# A nanobody interface on an archaeal Fic family protein

The starting design is a nanobody (VHH) that lies across a largely helical surface of its target, a Fic family protein from Euryarchaeota, touching it with all three CDR loops and part of the framework.

Starting design: DVQLVESGGGLVQPGGSLRLSCAASGFRYLLLFLGWFRQAPGKEREFIGAIGTRGGRTFYAVSVKGRFTISRDNSKNTLYLQMNSLRPEDTAVYYCAANAVIFGGEFELTSYWGQGTLVTVSS

Target: MEEFTIEEIIGYHKEIIENSDFEGDQGQAGEFLNYGNLDFTIEFSNNYTDPFEKAAYLLHGIAKGHPFVQGNKRLAFLLSSLVLWRTPECYTIISSKEENDAFVREIAKGNKTFEEVTIWLRTIVKKEL

A model of the two together, with the target as the first chain:
């Protein structure tokens, strides 16, 4: 499993924000609230070899940790889905955007543990075979 | 409409090389990730490797690391798979796949698959 660099993740954040129709995103590409939170979350995620735990750690750490001014939930969800997709099994998220949005909002509120996020990710994917 | 079209498959001798191409067309995407998969007869589809939107960083399955190289031309949204030191067990239909975030679909990822191109490694 290849690791994300902080530069890649900042780049993904900028893409999300710069191309967003969401009004609150204007001018927020790459704008940090807490750079150290992002750096730590990325670095620590590299200790996981299980793709669901790695994906959950990134999702939980970024959605709840709020390293950016805007776009944390969307970025967190994107990264978790990429970890899963870039597996030999090619796990693909099949849950609706409404379910995904609702669950990720609960993560951001602090209402989900890392373990609950890991379990959820296992339930919302299929292998692409 | 979005299309992924693989080309470059064919018959090659063991130890030989082959380069596959995947042309991605009809895309207007926020993010685009491209990858290669293969499916041998009677087997499950196997992930080979992927490359991200910004390029440069590639990821490979252990089974092909050191023999296969993925690259992309971002100006053409074209993905390449250079296969070297081919073995009979590399015989498969090779698929290009994309995972994309579209405008307005931030909590929704869409996967796209090509039709596949056959690679046969045989004497």

Numbering is sequential along each chain and follows no antibody scheme. The binder's CDR1 rests on target Y12, L78, L82 and nearby residues, while CDR2 offers two arginines to an acidic stretch. In CDR3, F107 sits in a pocket formed by target K73, R74, F77, N100, D101 and V104, and its backbone hydrogen-bonds to N100. Every structure here, and every gain, loss or lack of change, is computed rather than measured.

## The aromatic contacts and CDR2

The first mutant combines F33W and F107Y, and is a poorer predicted binder than the start. The original F33 lies against target Y12 and L82, and F107 occupies the pocket. With both rings enlarged, the binder cannot be placed reliably, so there are no new contacts to explain the loss.

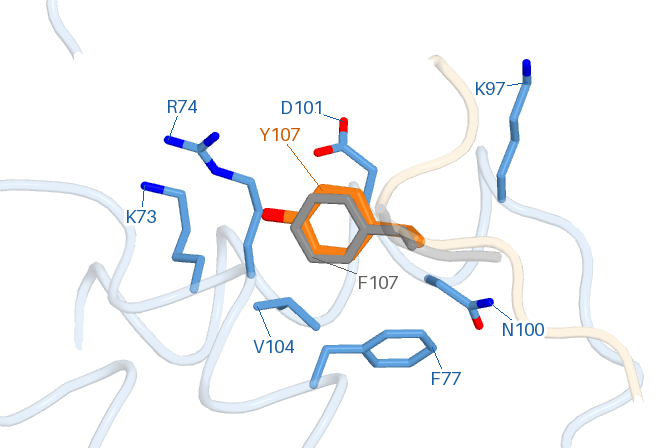
F107Y beside target R74, F77 and N100, with the old side chain in gray, the new one in orange and target residues in blue. These views use one predicted model apiece and draw its polar contacts as dashes; the text counts only contacts that most of the models share.

Pairing R54I with L109A gives a better predicted binder. Binder position 54 trades a salt bridge to target E15 for packing along E8, G11 and Y12, while the shortened residue 109 only grazes its former partner, target S81. CDR1 also changes its contacts, with L32 engaging the target as L30 and L31 lose partners. A nonpolar side chain may suit the helix surface left open by target G11, although neither swap is tested alone. Both enter the working design, the best so far and the parent of each new mutant.

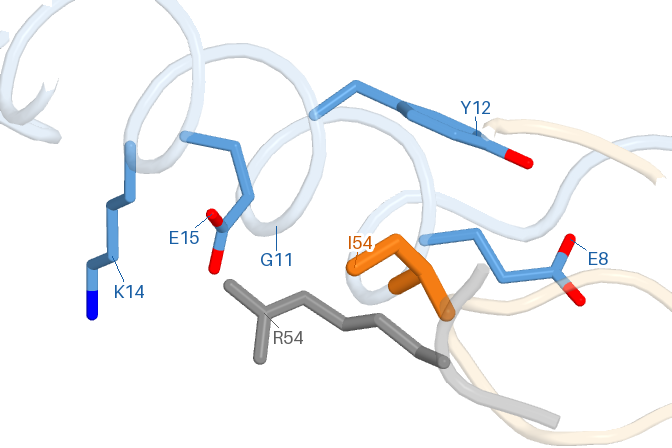
R54I near target E8, G11, Y12 and E15.

With R57S and F107A, the nanobody is a poorer predicted binder than the working design. Binder R57 normally forms a salt bridge to target E8 and a hydrogen bond to the E3 backbone, and alanine at 107 has no ring to fill the pocket. Either truncation could be costly, but the mutant's placement is too uncertain to interpret.

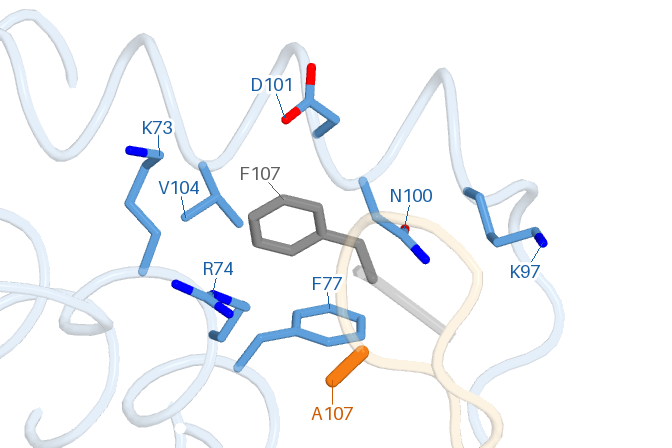
F107A among target K73, R74, F77 and V104.

F59N together with E106I also makes a poorer predicted binder. Binder N59 contacts target E2, where the phenylalanine only brushed M1 and R86. Binder I106 still lies against target R74 but cannot keep the glutamate's salt bridge. That missing charge pair may matter, though the whole binder also shifts and loses contacts with target Y12 and N19.

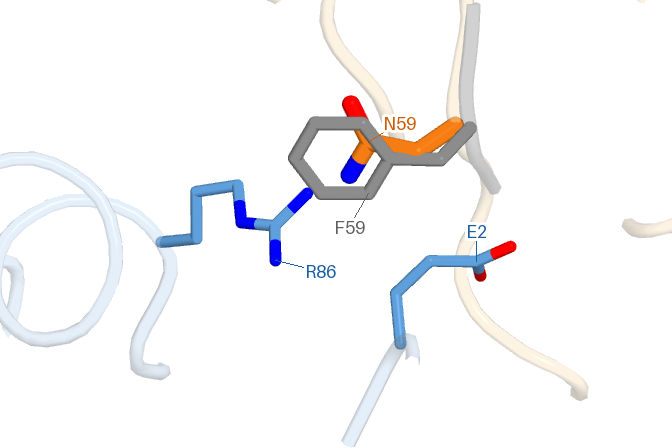
F59N near target E2 and R86, with the old binder laid onto the new pose.

## The helix face around target L78 and W85

The single swap N99L yields a better predicted binder. Asparagine and leucine both contact target L82 and W85, so the likely advantage is chemical: a hydrocarbon side chain suits these nonpolar neighbors better than an amide that needs hydrogen-bond partners. New contacts elsewhere, including a salt bridge from binder R57 to target E2, may contribute. L99 joins the working design.

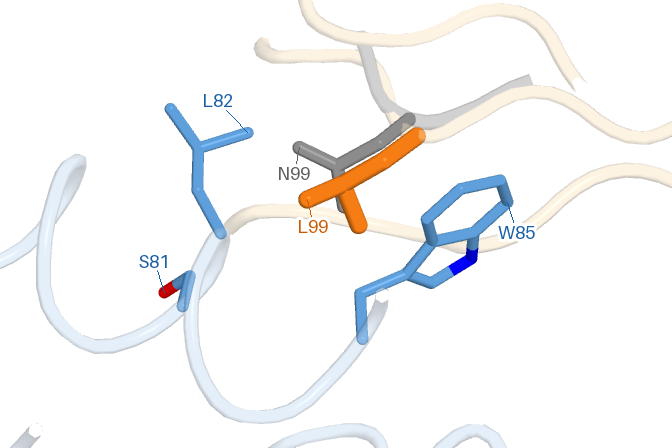
N99L against target S81, L82 and W85.

Two positions along, V101E produces a poorer predicted binder. The valine rests on target L78, whereas the glutamate finds no lasting partner and the binder moves. A charge is probably ill suited to this hydrophobic patch.

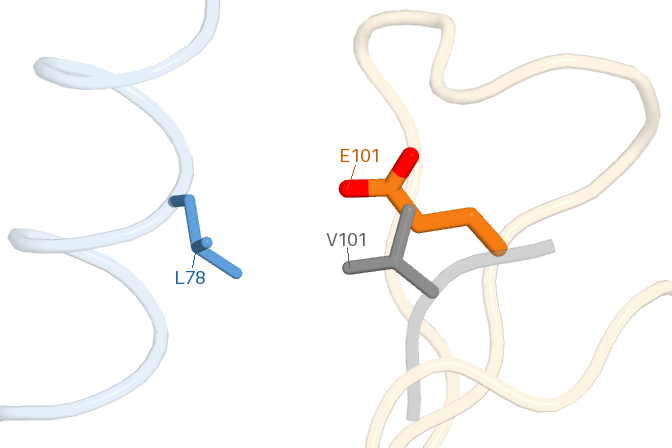
V101E beside target L78.

## The CDR3 pocket and the CDR1 edge

A mutant carrying F59N and F107E is a poorer predicted binder. Binder position 59 touches target E2 before and after, but E107 keeps none of the phenylalanine's contacts, even the backbone hydrogen bond. The emptied pocket is a plausible cause, with target D101 perhaps repelling the carboxylate, although F59N may share the cost.

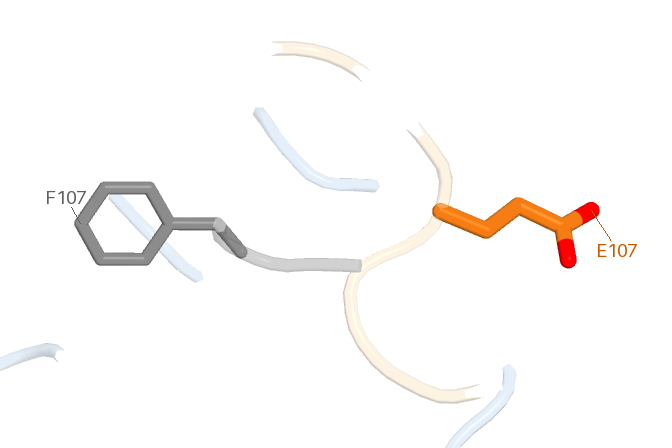
F107E, with the old binder laid onto the new pose and no target residue close enough to draw.

L30T and G105N together give a better predicted binder. Neither new side chain holds a steady contact, and position 30 gives up its packing against target E15. Instead, binder L31 takes up target E15 and L78, and binder F33 replaces L32 against target Y12. The benefit may come from this resettling of CDR1, since the swapped residues' own contacts do not explain it. The working design takes both swaps.

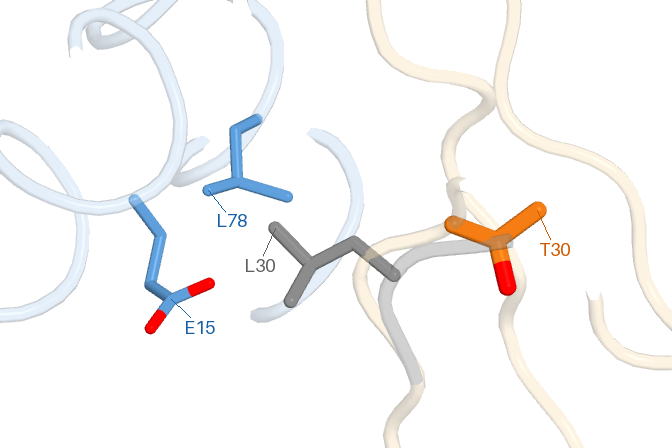
L30T near target E15 and L78.

Combining F103S with F107P leaves a poorer predicted binder. Binder F103 covers target E15, I16 and N19, all of which the serine releases. Proline at 107 keeps the backbone hydrogen bond and part of the pocket, but no longer reaches target K73, R74 or V104. New contacts elsewhere apparently do not make up for the two rings.

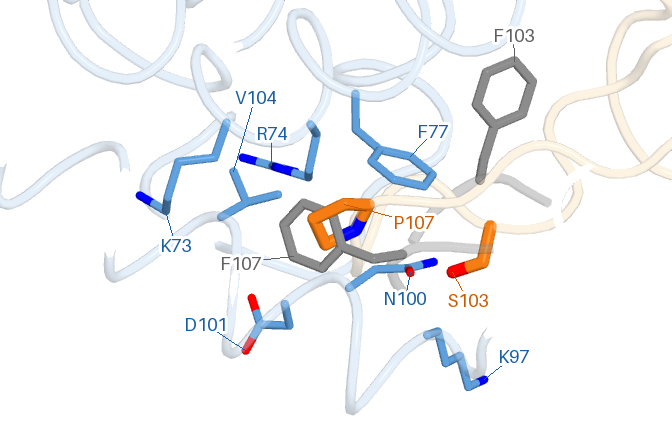
F107P, made together with F103S, with target R74, F77, N100 and D101 among the residues drawn.

The V101L and F107D mutant is a far poorer predicted binder. Leucine at 101 leaves target L78 and only skims I16, while aspartate at 107 retains contact with target R74 alone. A short, charged side chain seems a bad substitute for the ring, though packing is lost at both positions and their effects cannot be separated.

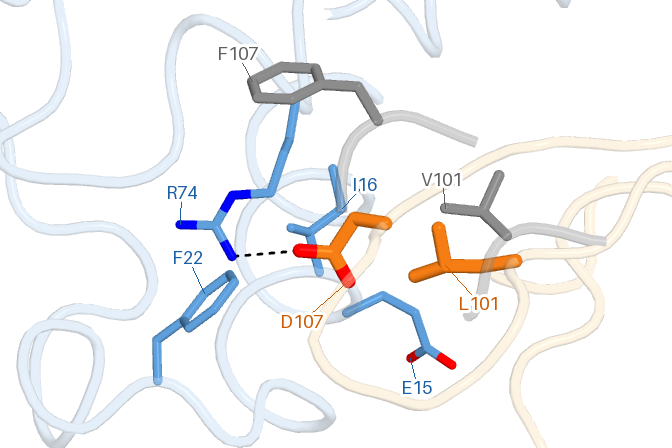
F107D and V101L with target E15, I16, F22 and R74, the old binder laid onto the new pose.

When G104L accompanies F107Y, the result is a poorer predicted binder. The tyrosine preserves most pocket contacts but loses target V104. Leucine at 104 just reaches target N19, where glycine had no steady partner. The pocket may accommodate a hydroxyl badly, or the loop may need the flexibility of glycine.

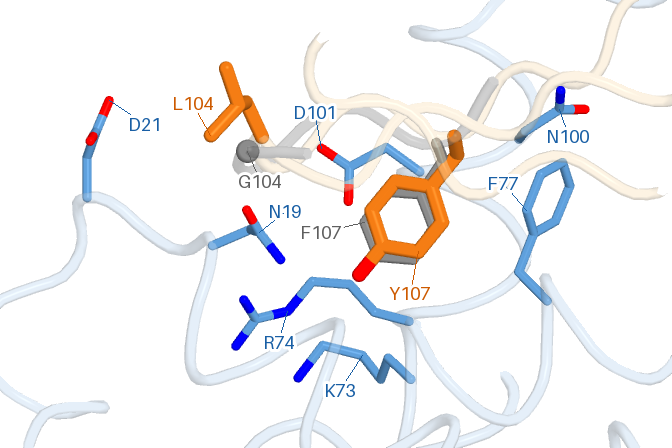
F107Y and G104L with target N19, R74, F77 and N100.

G35Y with N105W makes a poorer predicted binder. Both larger residues add contacts: binder Y35 lies against target W85 and R86 and hydrogen-bonds to the latter, and binder W105 meets target K97. Meanwhile binder L31 and V101 both lose target L78, suggesting that the added bulk displaces existing packing.

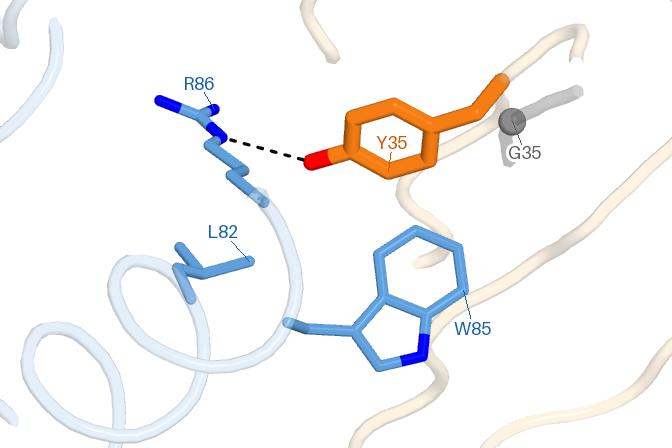
G35Y beside target L82, W85 and R86.

On its own, F107P gives a poorer predicted binder. The backbone hydrogen bond to target N100 again survives while contacts with K73, R74 and V104 disappear, and binder E106 now approaches the like-charged target D101. This isolated swap suggests that the ring supplies something the backbone bond cannot, although proline may also constrain the loop.

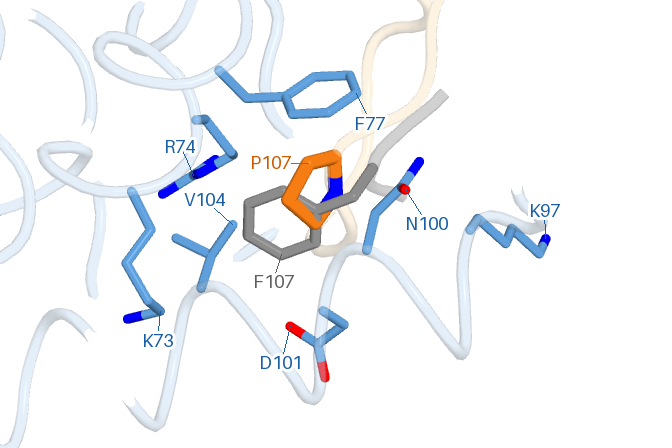
F107P among target K73, R74, F77, N100 and V104.

## The polar contacts at target E8 and T92

R57S alone results in a poorer predicted binder. The serine hydrogen-bonds to target E8, but the arginine's salt bridge and its bond to the target E3 backbone are gone, as is some CDR1 packing. Both reach and positive charge probably count on this acidic surface.

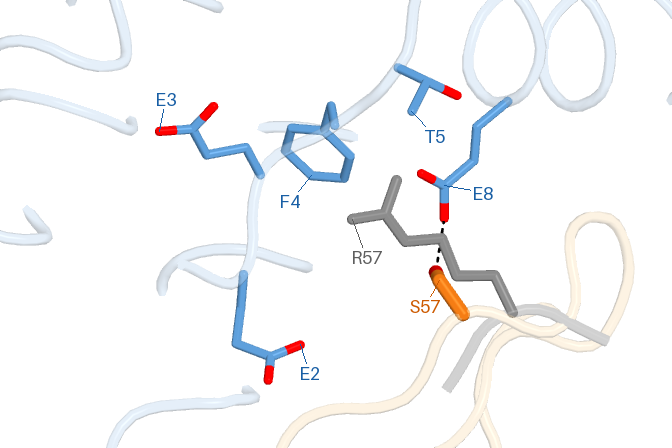
R57S near target E2, E3 and E8.

Swapping in E108D and S111R produces a far poorer predicted binder. Binder D108 settles against target K97, which the glutamate only grazed. Binder R111 keeps the serine's hydrogen bond to target T92, adds another to the Y91 backbone and contacts W85. A salt bridge to target E2 passes from binder K65 to R57. These contacts do not explain so large a loss.

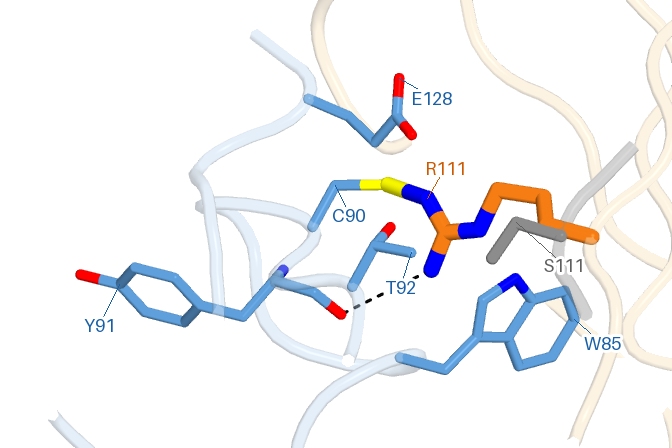
S111R with target W85, Y91 and T92.

The S111Y mutant is a poorer predicted binder as well. Tyrosine lies against target W85 and T92 and exchanges the serine's hydrogen bond to T92 for one to the I93 backbone, while binder W113 loses target C90. As with arginine, a large residue may crowd the base of CDR3.

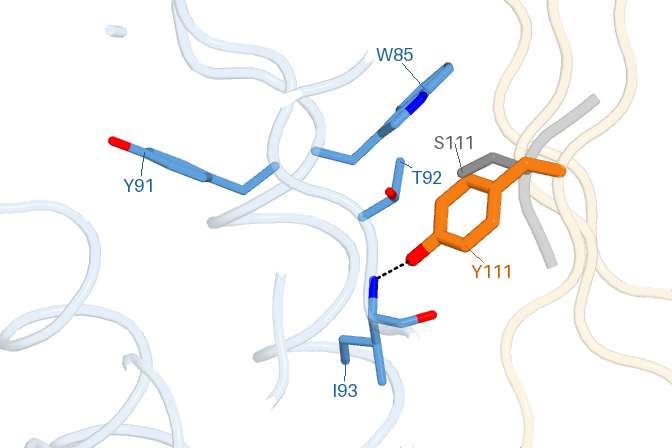
S111Y with target W85, T92 and I93.

## The interface as a whole

The best design overall carries L30T, R54I, N99L, G105N and L109A. It is a far better predicted binder than the start, and its interface is modelled with moderate confidence.

Final design: DVQLVESGGGLVQPGGSLRLSCAASGFRYTLLFLGWFRQAPGKEREFIGAIGTIGGRTFYAVSVKGRFTISRDNSKNTLYLQMNSLRPEDTAVYYCAALAVIFGNEFEATSYWGQGTLVTVSS

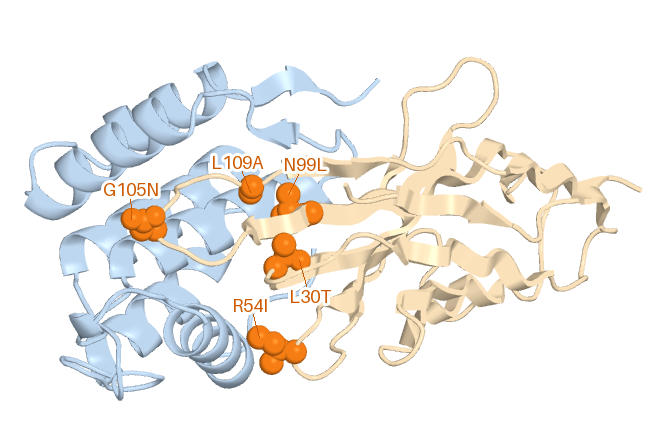
The whole final complex, with the target in pale blue, the binder in pale orange and side chains that differ from the start as orange spheres.

The predictions favor a binder that covers the target's L78, L82 and W85 face with nonpolar side chains, notably leucine at 99 and valine at 101, supported by binder L31 and F33. They favor phenylalanine at 107 for the pocket around target F77. Every mutant lacking it fares worse, although only proline is tested alone. Along the target's first helix, they favor a long, positive arginine at 57 and, on the weaker evidence of paired swaps, isoleucine at 54 and phenylalanine at 103. A small serine at 111 suits target T92.

The changes to avoid, by the same predictions, are an acidic residue at binder 101 or 107, a short side chain at 57, and added bulk at 111 or at 35 and 105 together, even where that bulk makes new contacts.